Substitutions in an antibody Fv directed at a DUF971 family protein

The target was a DUF971 family protein from Oxalobacteraceae.

Target sequence: MTPLSIEHDADAAHMIIYWPDALMQRLDTGLLRRSCRCADCASRARAGQVPSSGAGLRLMRIVPVGSYGVQLVFSDGHERGIYPWPYLRGL

Starting Fv, numbered sequentially along each chain: VH: QVQLVQSGAEVKKPGASVKVSCKASGYTFTAYAMHWVRQAPGQGLEWMGRILVIYNHPKYAPRLQDRVTMTRDTSTSTVYMELSSLRSEDTAVYYCARSNWFQFVPGPNDMYWGQGTTVTVSS VL: DVVMTQSPLSLPVTLGQPASISCKSSQSVEELFGDLKLNWFQQRPGQSPRRLIYKASNRDSGVPDRFSGSGSGTDFTLKISRVEAEDVGVYYCMQRLGGRGTFGQGTRLEIK

Computed backbone of the complex, before any changes:
């Protein structure tokens, strides 16, 4: 299921996903950062490392990845995470 | 064909409220956003806010956000704009306008306007 | 708040000549996806407004090709290649960042 639109509110540090089934989903920037499943983040999680707090974190870019999801670029420089639509929907 | 028909002219006293309706027909009501735009006599356009009908989710101009409420009734395909604590500077023509708001899905990108509703605020 | 500044505010033009209207925003109207959230509107005397251009450069259905929009960042232009009598009216730019909106002050186009 592909979203209809995404809005970003930098002041409130969240992303809003508008889904076709009338769901309006608000995702905190910190939650998005902690939910990164790139190889580096997955490796740290397997090693038992605590994800960063995300305090003061900003979402800098949202880059579409085909029809599958988005790449999220954060103000801490982390940009390797790909977020498929079903994964975002489950957060 | 798409039509937006607004309620009739209103005369109000300062401090009162006004609720303007915009009845939609000729399209899937829940598939679009509805904007409200006003124009004081001899002045330019002022965006008041918009409601995403399917989500019942409004966003308002910061200048008006503590006085304006936008709602909708899907059973009658009608959007409402209510403005409270009226002042003489709220005298204006109020327009509703339908727009597409989709980013990821192609769709019609036509914009349609209501005929306007004159609201006069005088003592 | 995003401020939209238009120039000129009054634009007398000879029939058949080009016209150009500038719109400047106080911040970039580019959203995170690269979309330019900038629209242009026309209001003929005594009529409801009409959108001409969306996403800075795309003409709405039924808008003549003598109208074109361009620009990026904070600076945008509406051009009319050859002004016709029916083009008399007021032209507004409008930003749509974050699901909100702001109009410019308007530019009154007149035939001299």

All structures and binding effects described here were computed, and experiments might show otherwise.

Mutant 1. Heavy-chain V105I was predicted to be neutral relative to the starting Fv, which remained the working design. Val105, in CDR-H3, only grazed target Pro3 and Leu4, and isoleucine grazed Leu4 alone. The extra methylene group found no new surface to cover.

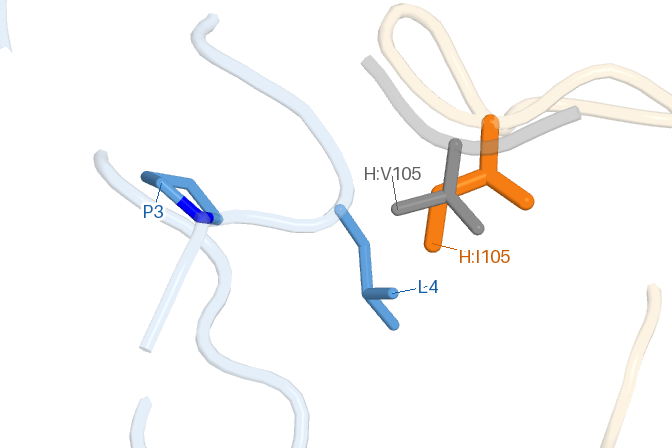
Heavy-chain V105I near target Pro3 and Leu4, with the old side chain in gray, the new one in orange and target residues in blue. Each close-up shows one of several predicted models, with close polar atoms joined by dashes; the text follows the consensus of the predictions, so the two can differ.

Mutant 2. Heavy-chain F104L was also predicted to be neutral and was not kept. In CDR-H3, Phe104 lay against target Pro3, Ser5 and Ile6 and shared a main-chain hydrogen bond with Leu4. Leucine preserved these interactions and added packing with target Leu4 and Trp85, suggesting that an aliphatic side chain could serve as well as a ring.

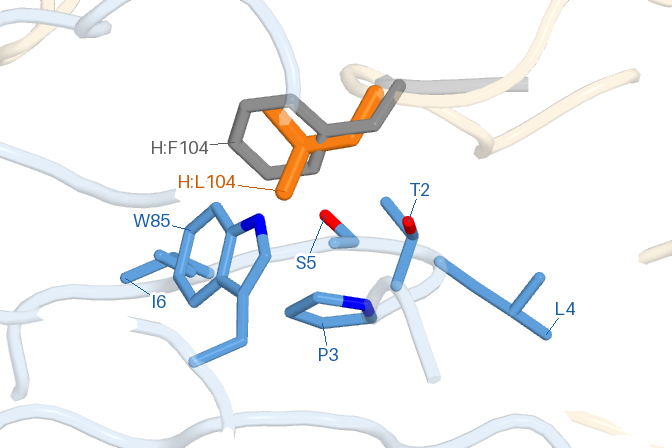
Heavy-chain F104L with target Pro3, Leu4, Ser5, Ile6 and Trp85.

Mutant 3. Heavy-chain I54V had a neutral predicted effect, leaving the working design unchanged. Both β-branched residues rested on target Ala22 from CDR-H2. Nearby, heavy-chain His57 gained a hydrogen bond to target Tyr18, without evident advantage.

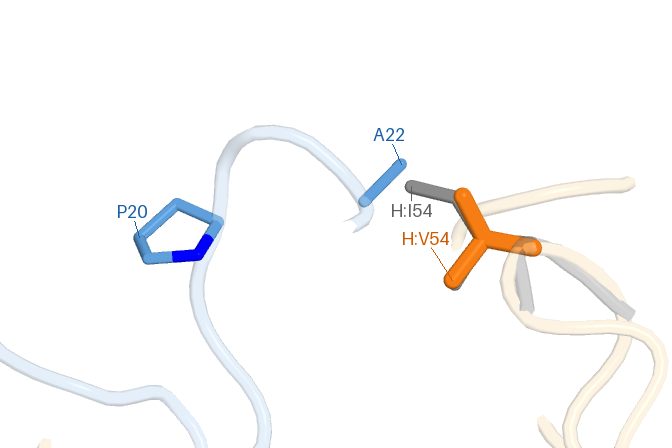
Heavy-chain I54V beside target Pro20 and Ala22.

Mutant 4. Heavy-chain F102M was predicted to be beneficial and entered the working design. Methionine covered target Leu4 as phenylalanine had, while its CDR-H3 neighbors Phe104 and Val105 now packed against that leucine too. The flexible thioether side chain may have let the loop settle more closely than a rigid ring allowed.

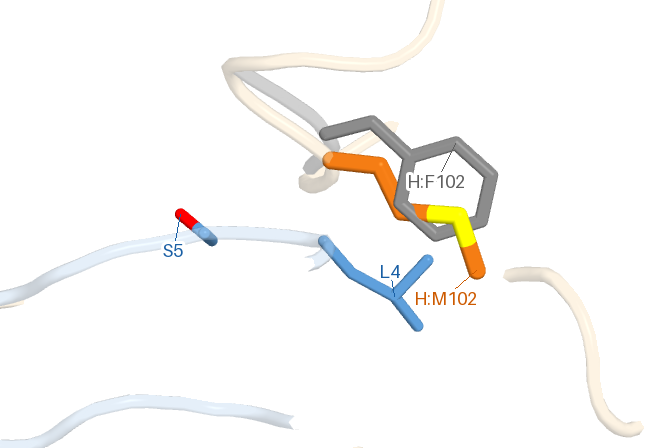
Heavy-chain F102M with target Leu4 and Ser5.

Mutant 5. The prediction for heavy-chain M102L was deleterious, so methionine stayed. Leucine still met target Leu4, but heavy-chain Val105 lost its packing there. Since both phenylalanine and leucine fared worse than methionine, an unbranched shape probably mattered in addition to hydrophobicity.

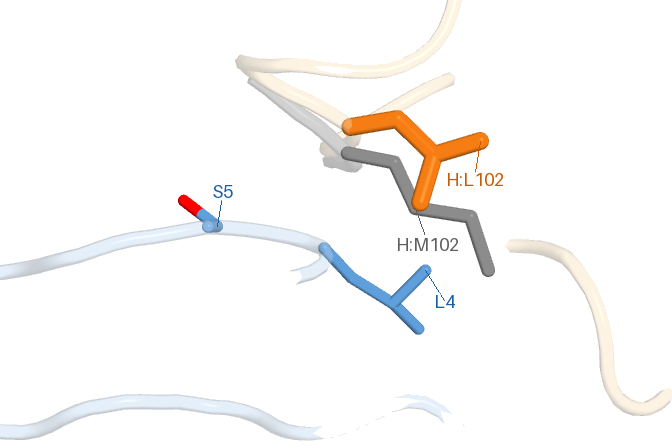
Heavy-chain M102L with target Leu4 and Ser5.

Mutant 6. Heavy-chain L52N/F104R was predicted to be deleterious and was discarded. In CDR-H2, Leu52 had leaned on target Tyr18, which asparagine scarcely reached. Arginine gave up the packing of Phe104 along target Pro3 to Ile6 and its main-chain hydrogen bond with Leu4, making only glancing contacts. Light-chain Leu32 also lost its packing on target Leu59 and Met60. Polar replacements apparently suited these surfaces poorly, although the cost could not be assigned to either substitution.

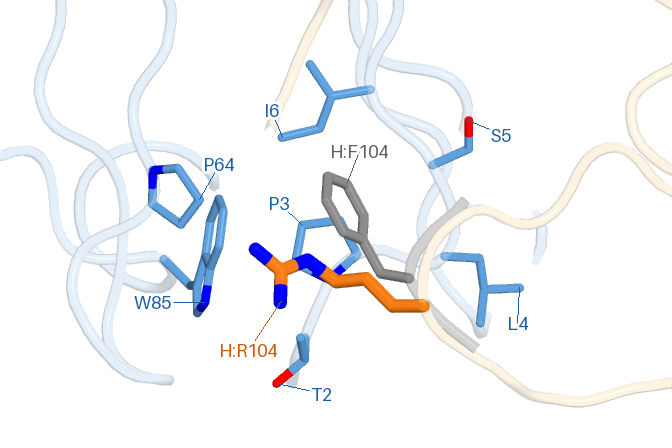
Heavy-chain F104R with target Thr2 to Ile6, Pro64 and Trp85.

Mutant 7. Heavy-chain W101Q, predicted to be deleterious, was not retained. The indole of Trp101 in CDR-H3 had spanned target Leu4, Ser5 and Tyr18, whereas glutamine merely brushed Ser5. Packing between light-chain Leu32 and target Leu59 disappeared as well. A slender polar side chain was presumably a poor replacement for the broad aromatic face.

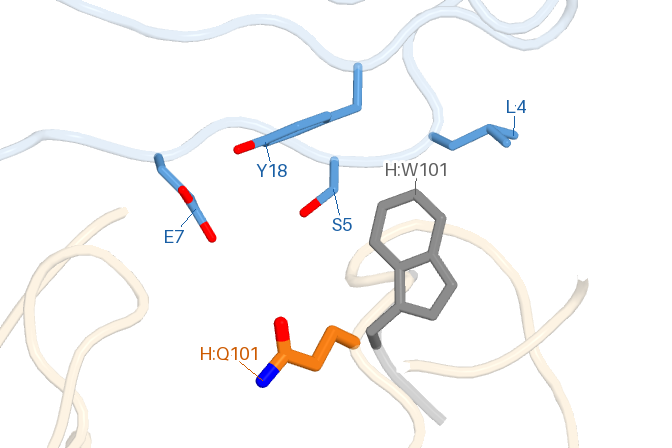
Heavy-chain W101Q with target Leu4, Ser5, Glu7 and Tyr18.

Mutant 8. For heavy-chain L52Y the predicted effect was neutral, and leucine remained. Tyrosine maintained the contact with target Tyr18 and reached Glu7, adding packing and a hydrogen bond. Heavy-chain Trp101, however, no longer lay against target Leu4, which may have offset the gain.

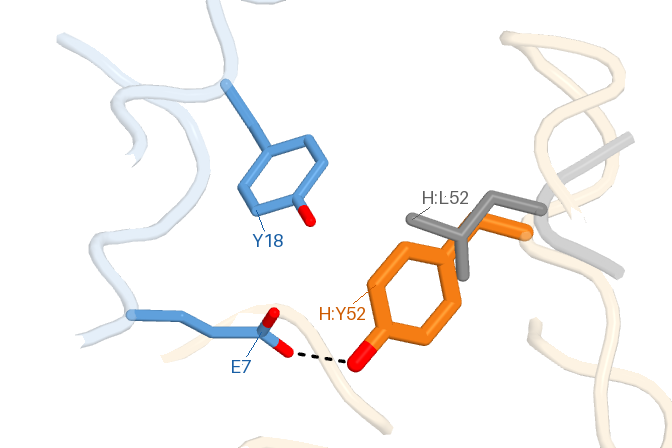
Heavy-chain L52Y beside target Glu7 and Tyr18.

Mutant 9. Heavy-chain I54R/W101Y was predicted to be beneficial, and both substitutions joined F102M in the working design. Ile54 had by now only skimmed target Pro20 and Ala22, whereas the longer arginine packed against Leu4 and Ala22. Tyr101 gave up tryptophan's packing on target Leu4 and Tyr18 but stayed against Ser5 and hydrogen-bonded to it through its own main chain. Heavy-chain Tyr55 gained packing with target Trp19, while heavy-chain Val105 lost its hold on target Leu4. Arginine may have covered surface vacated by the indole, but neither substitution was tested alone.

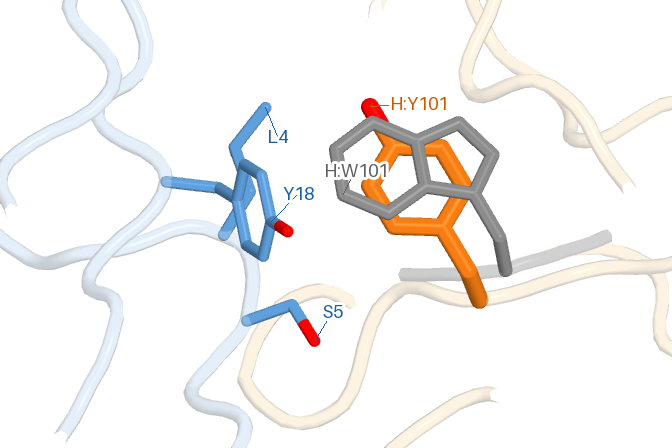
Heavy-chain W101Y with target Leu4, Ser5 and Tyr18.

Mutant 10. Light-chain R96D was predicted to be neutral and was set aside. Neither residue at this CDR-L3 position made persistent contact with the target, which probably explains why even a charge reversal was tolerated.

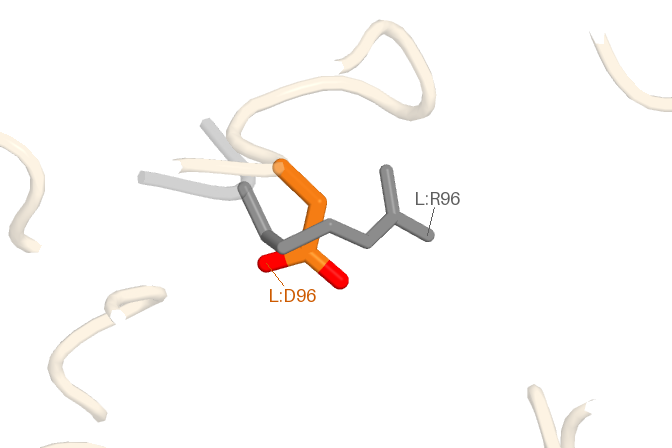
Light-chain R96D, with no target residue near enough to draw.

Mutant 11. A neutral effect was likewise predicted for heavy-chain A31N, and alanine was retained. This CDR-H1 residue had no steady partner on the target, and the added amide found none.

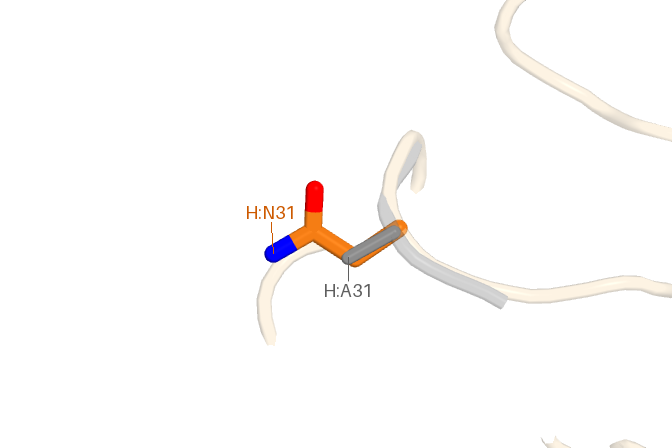
Heavy-chain A31N, with no target residue within drawing range.

Mutant 12. Light-chain L32Y was predicted to be neutral and was not adopted. Leu32, in CDR-L1, packed against target His8 and Ile62; tyrosine kept only Ile62. Light-chain Glu31 gained a hydrogen bond to the main chain of target His8, while light-chain Phe33 exchanged target Ile62 and Pro64 for Arg61. The loop seemed to accommodate the ring by trading contacts of similar worth.

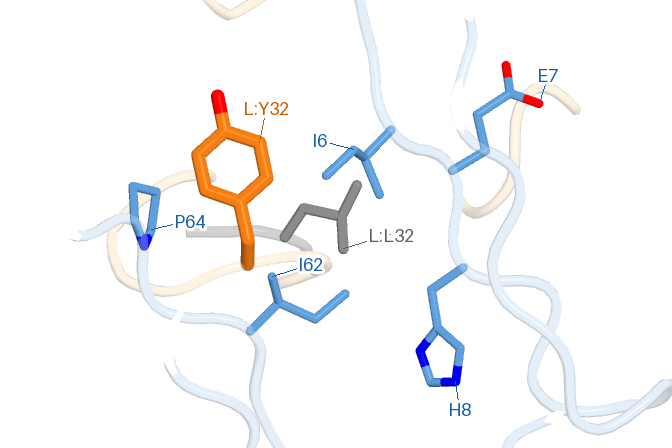
Light-chain L32Y with target Ile6, Glu7, His8, Ile62 and Pro64.

Mutant 13. Heavy-chain Y55F was neutral in the prediction, so tyrosine stayed. From CDR-H2, Tyr55 contacted target Tyr18, Trp19, Ala22, Leu23 and Met24 and hydrogen-bonded to the Trp19 main chain. Phenylalanine lost that bond and the Met24 contact, but kept the rest and reached target Leu4. The ring therefore appeared more important than its hydroxyl.

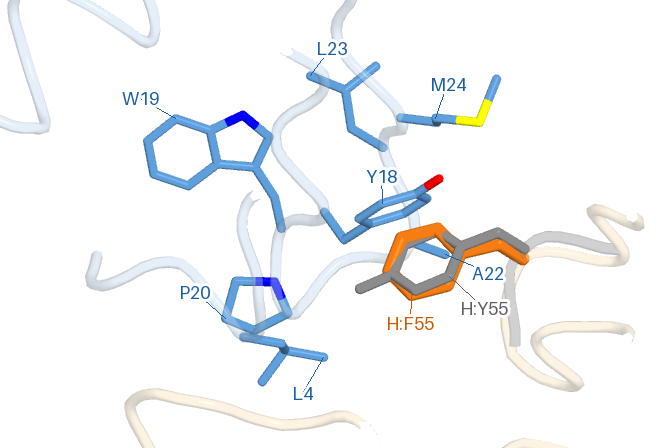
Heavy-chain Y55F among target Leu4, Tyr18, Trp19, Ala22, Leu23 and Met24.

Mutant 14. Light-chain E31D was predicted to be beneficial and became part of the working design. Glu31, in CDR-L1, had marginal contact with target His8, and the shorter aspartate, carrying the same charge, had no lasting target contact. The contacts did not explain the improvement.

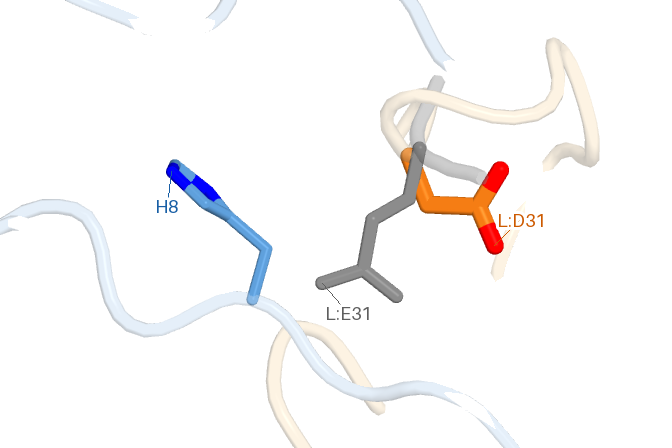
Light-chain E31D near target His8.

Mutant 15. Heavy-chain M102G/light-chain F33E was predicted to be strongly deleterious and was rejected. Glycine removed the side chain that had covered target Leu4, leaving only faint contact with Leu4 and Ser5. In CDR-L1, Phe33 had occupied the nonpolar patch of target Ile6, Ile62 and Pro64; glutamate lost Pro64 and brought a charge against the isoleucines. Heavy-chain Tyr101 also lost its hydrogen bond to target Ser5. New interactions of heavy-chain Phe104 with target Leu4 and Trp85, and of heavy-chain Val105 with target Leu4, did not compensate. Lost packing, a looser loop and the cost of desolvating a carboxylate could all have contributed, but the substitutions were not examined separately.

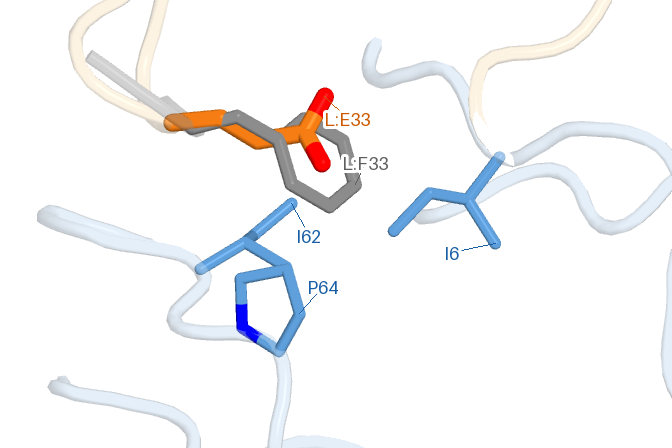
Light-chain F33E with target Ile6, Ile62 and Pro64.

The best design overall was mutant 14, carrying heavy-chain I54R/W101Y/F102M and light-chain E31D. It was predicted to be a large improvement on the starting Fv.

Final sequence: VH: QVQLVQSGAEVKKPGASVKVSCKASGYTFTAYAMHWVRQAPGQGLEWMGRILVRYNHPKYAPRLQDRVTMTRDTSTSTVYMELSSLRSEDTAVYYCARSNYMQFVPGPNDMYWGQGTTVTVSS VL: DVVMTQSPLSLPVTLGQPASISCKSSQSVEDLFGDLKLNWFQQRPGQSPRRLIYKASNRDSGVPDRFSGSGSGTDFTLKISRVEAEDVGVYYCMQRLGGRGTFGQGTRLEIK

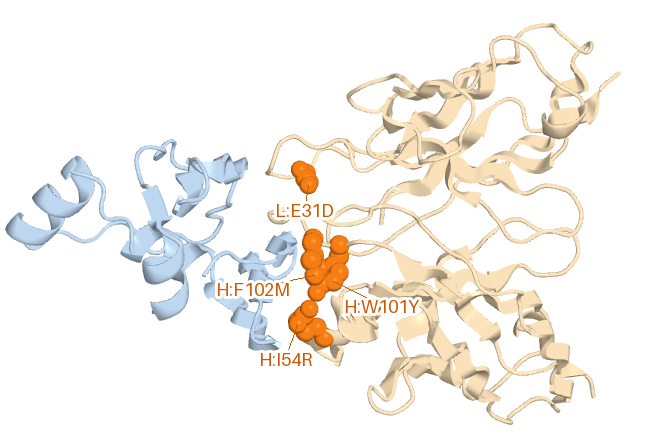
The final complex, with the target in pale blue, the Fv in pale orange and side chains that differ from the start as orange spheres.

The predictions favored a binder that laid CDR-H3 along target Pro3 to Ile6. There, heavy-chain Gln103 hydrogen-bonded to target Leu4, Ser5 and Ile6, flanked by an aromatic residue at heavy-chain 101, methionine at 102 and phenylalanine or leucine at 104. Tyrosine at 101 was favored in combination with heavy-chain Arg54.

The surface around target Tyr18 to Met24 suited an aromatic ring at heavy-chain 55 and leucine or tyrosine at 52, supported by His57. Heavy-chain Arg50 and Lys59 formed salt bridges with target Glu7, although they, like heavy-chain His57 and Gln103, were never varied. Large hydrophobic residues at light-chain 32 and 33 covered the region around target Ile62, and aspartate was preferred to glutamate at light-chain 31 for no evident structural reason.

The predictions disfavored leucine or phenylalanine in place of heavy-chain Met102, and mutants that replaced well-packed hydrophobic side chains with polar residues, charged residues or glycine. Extra contacts alone did not reliably bring a predicted benefit.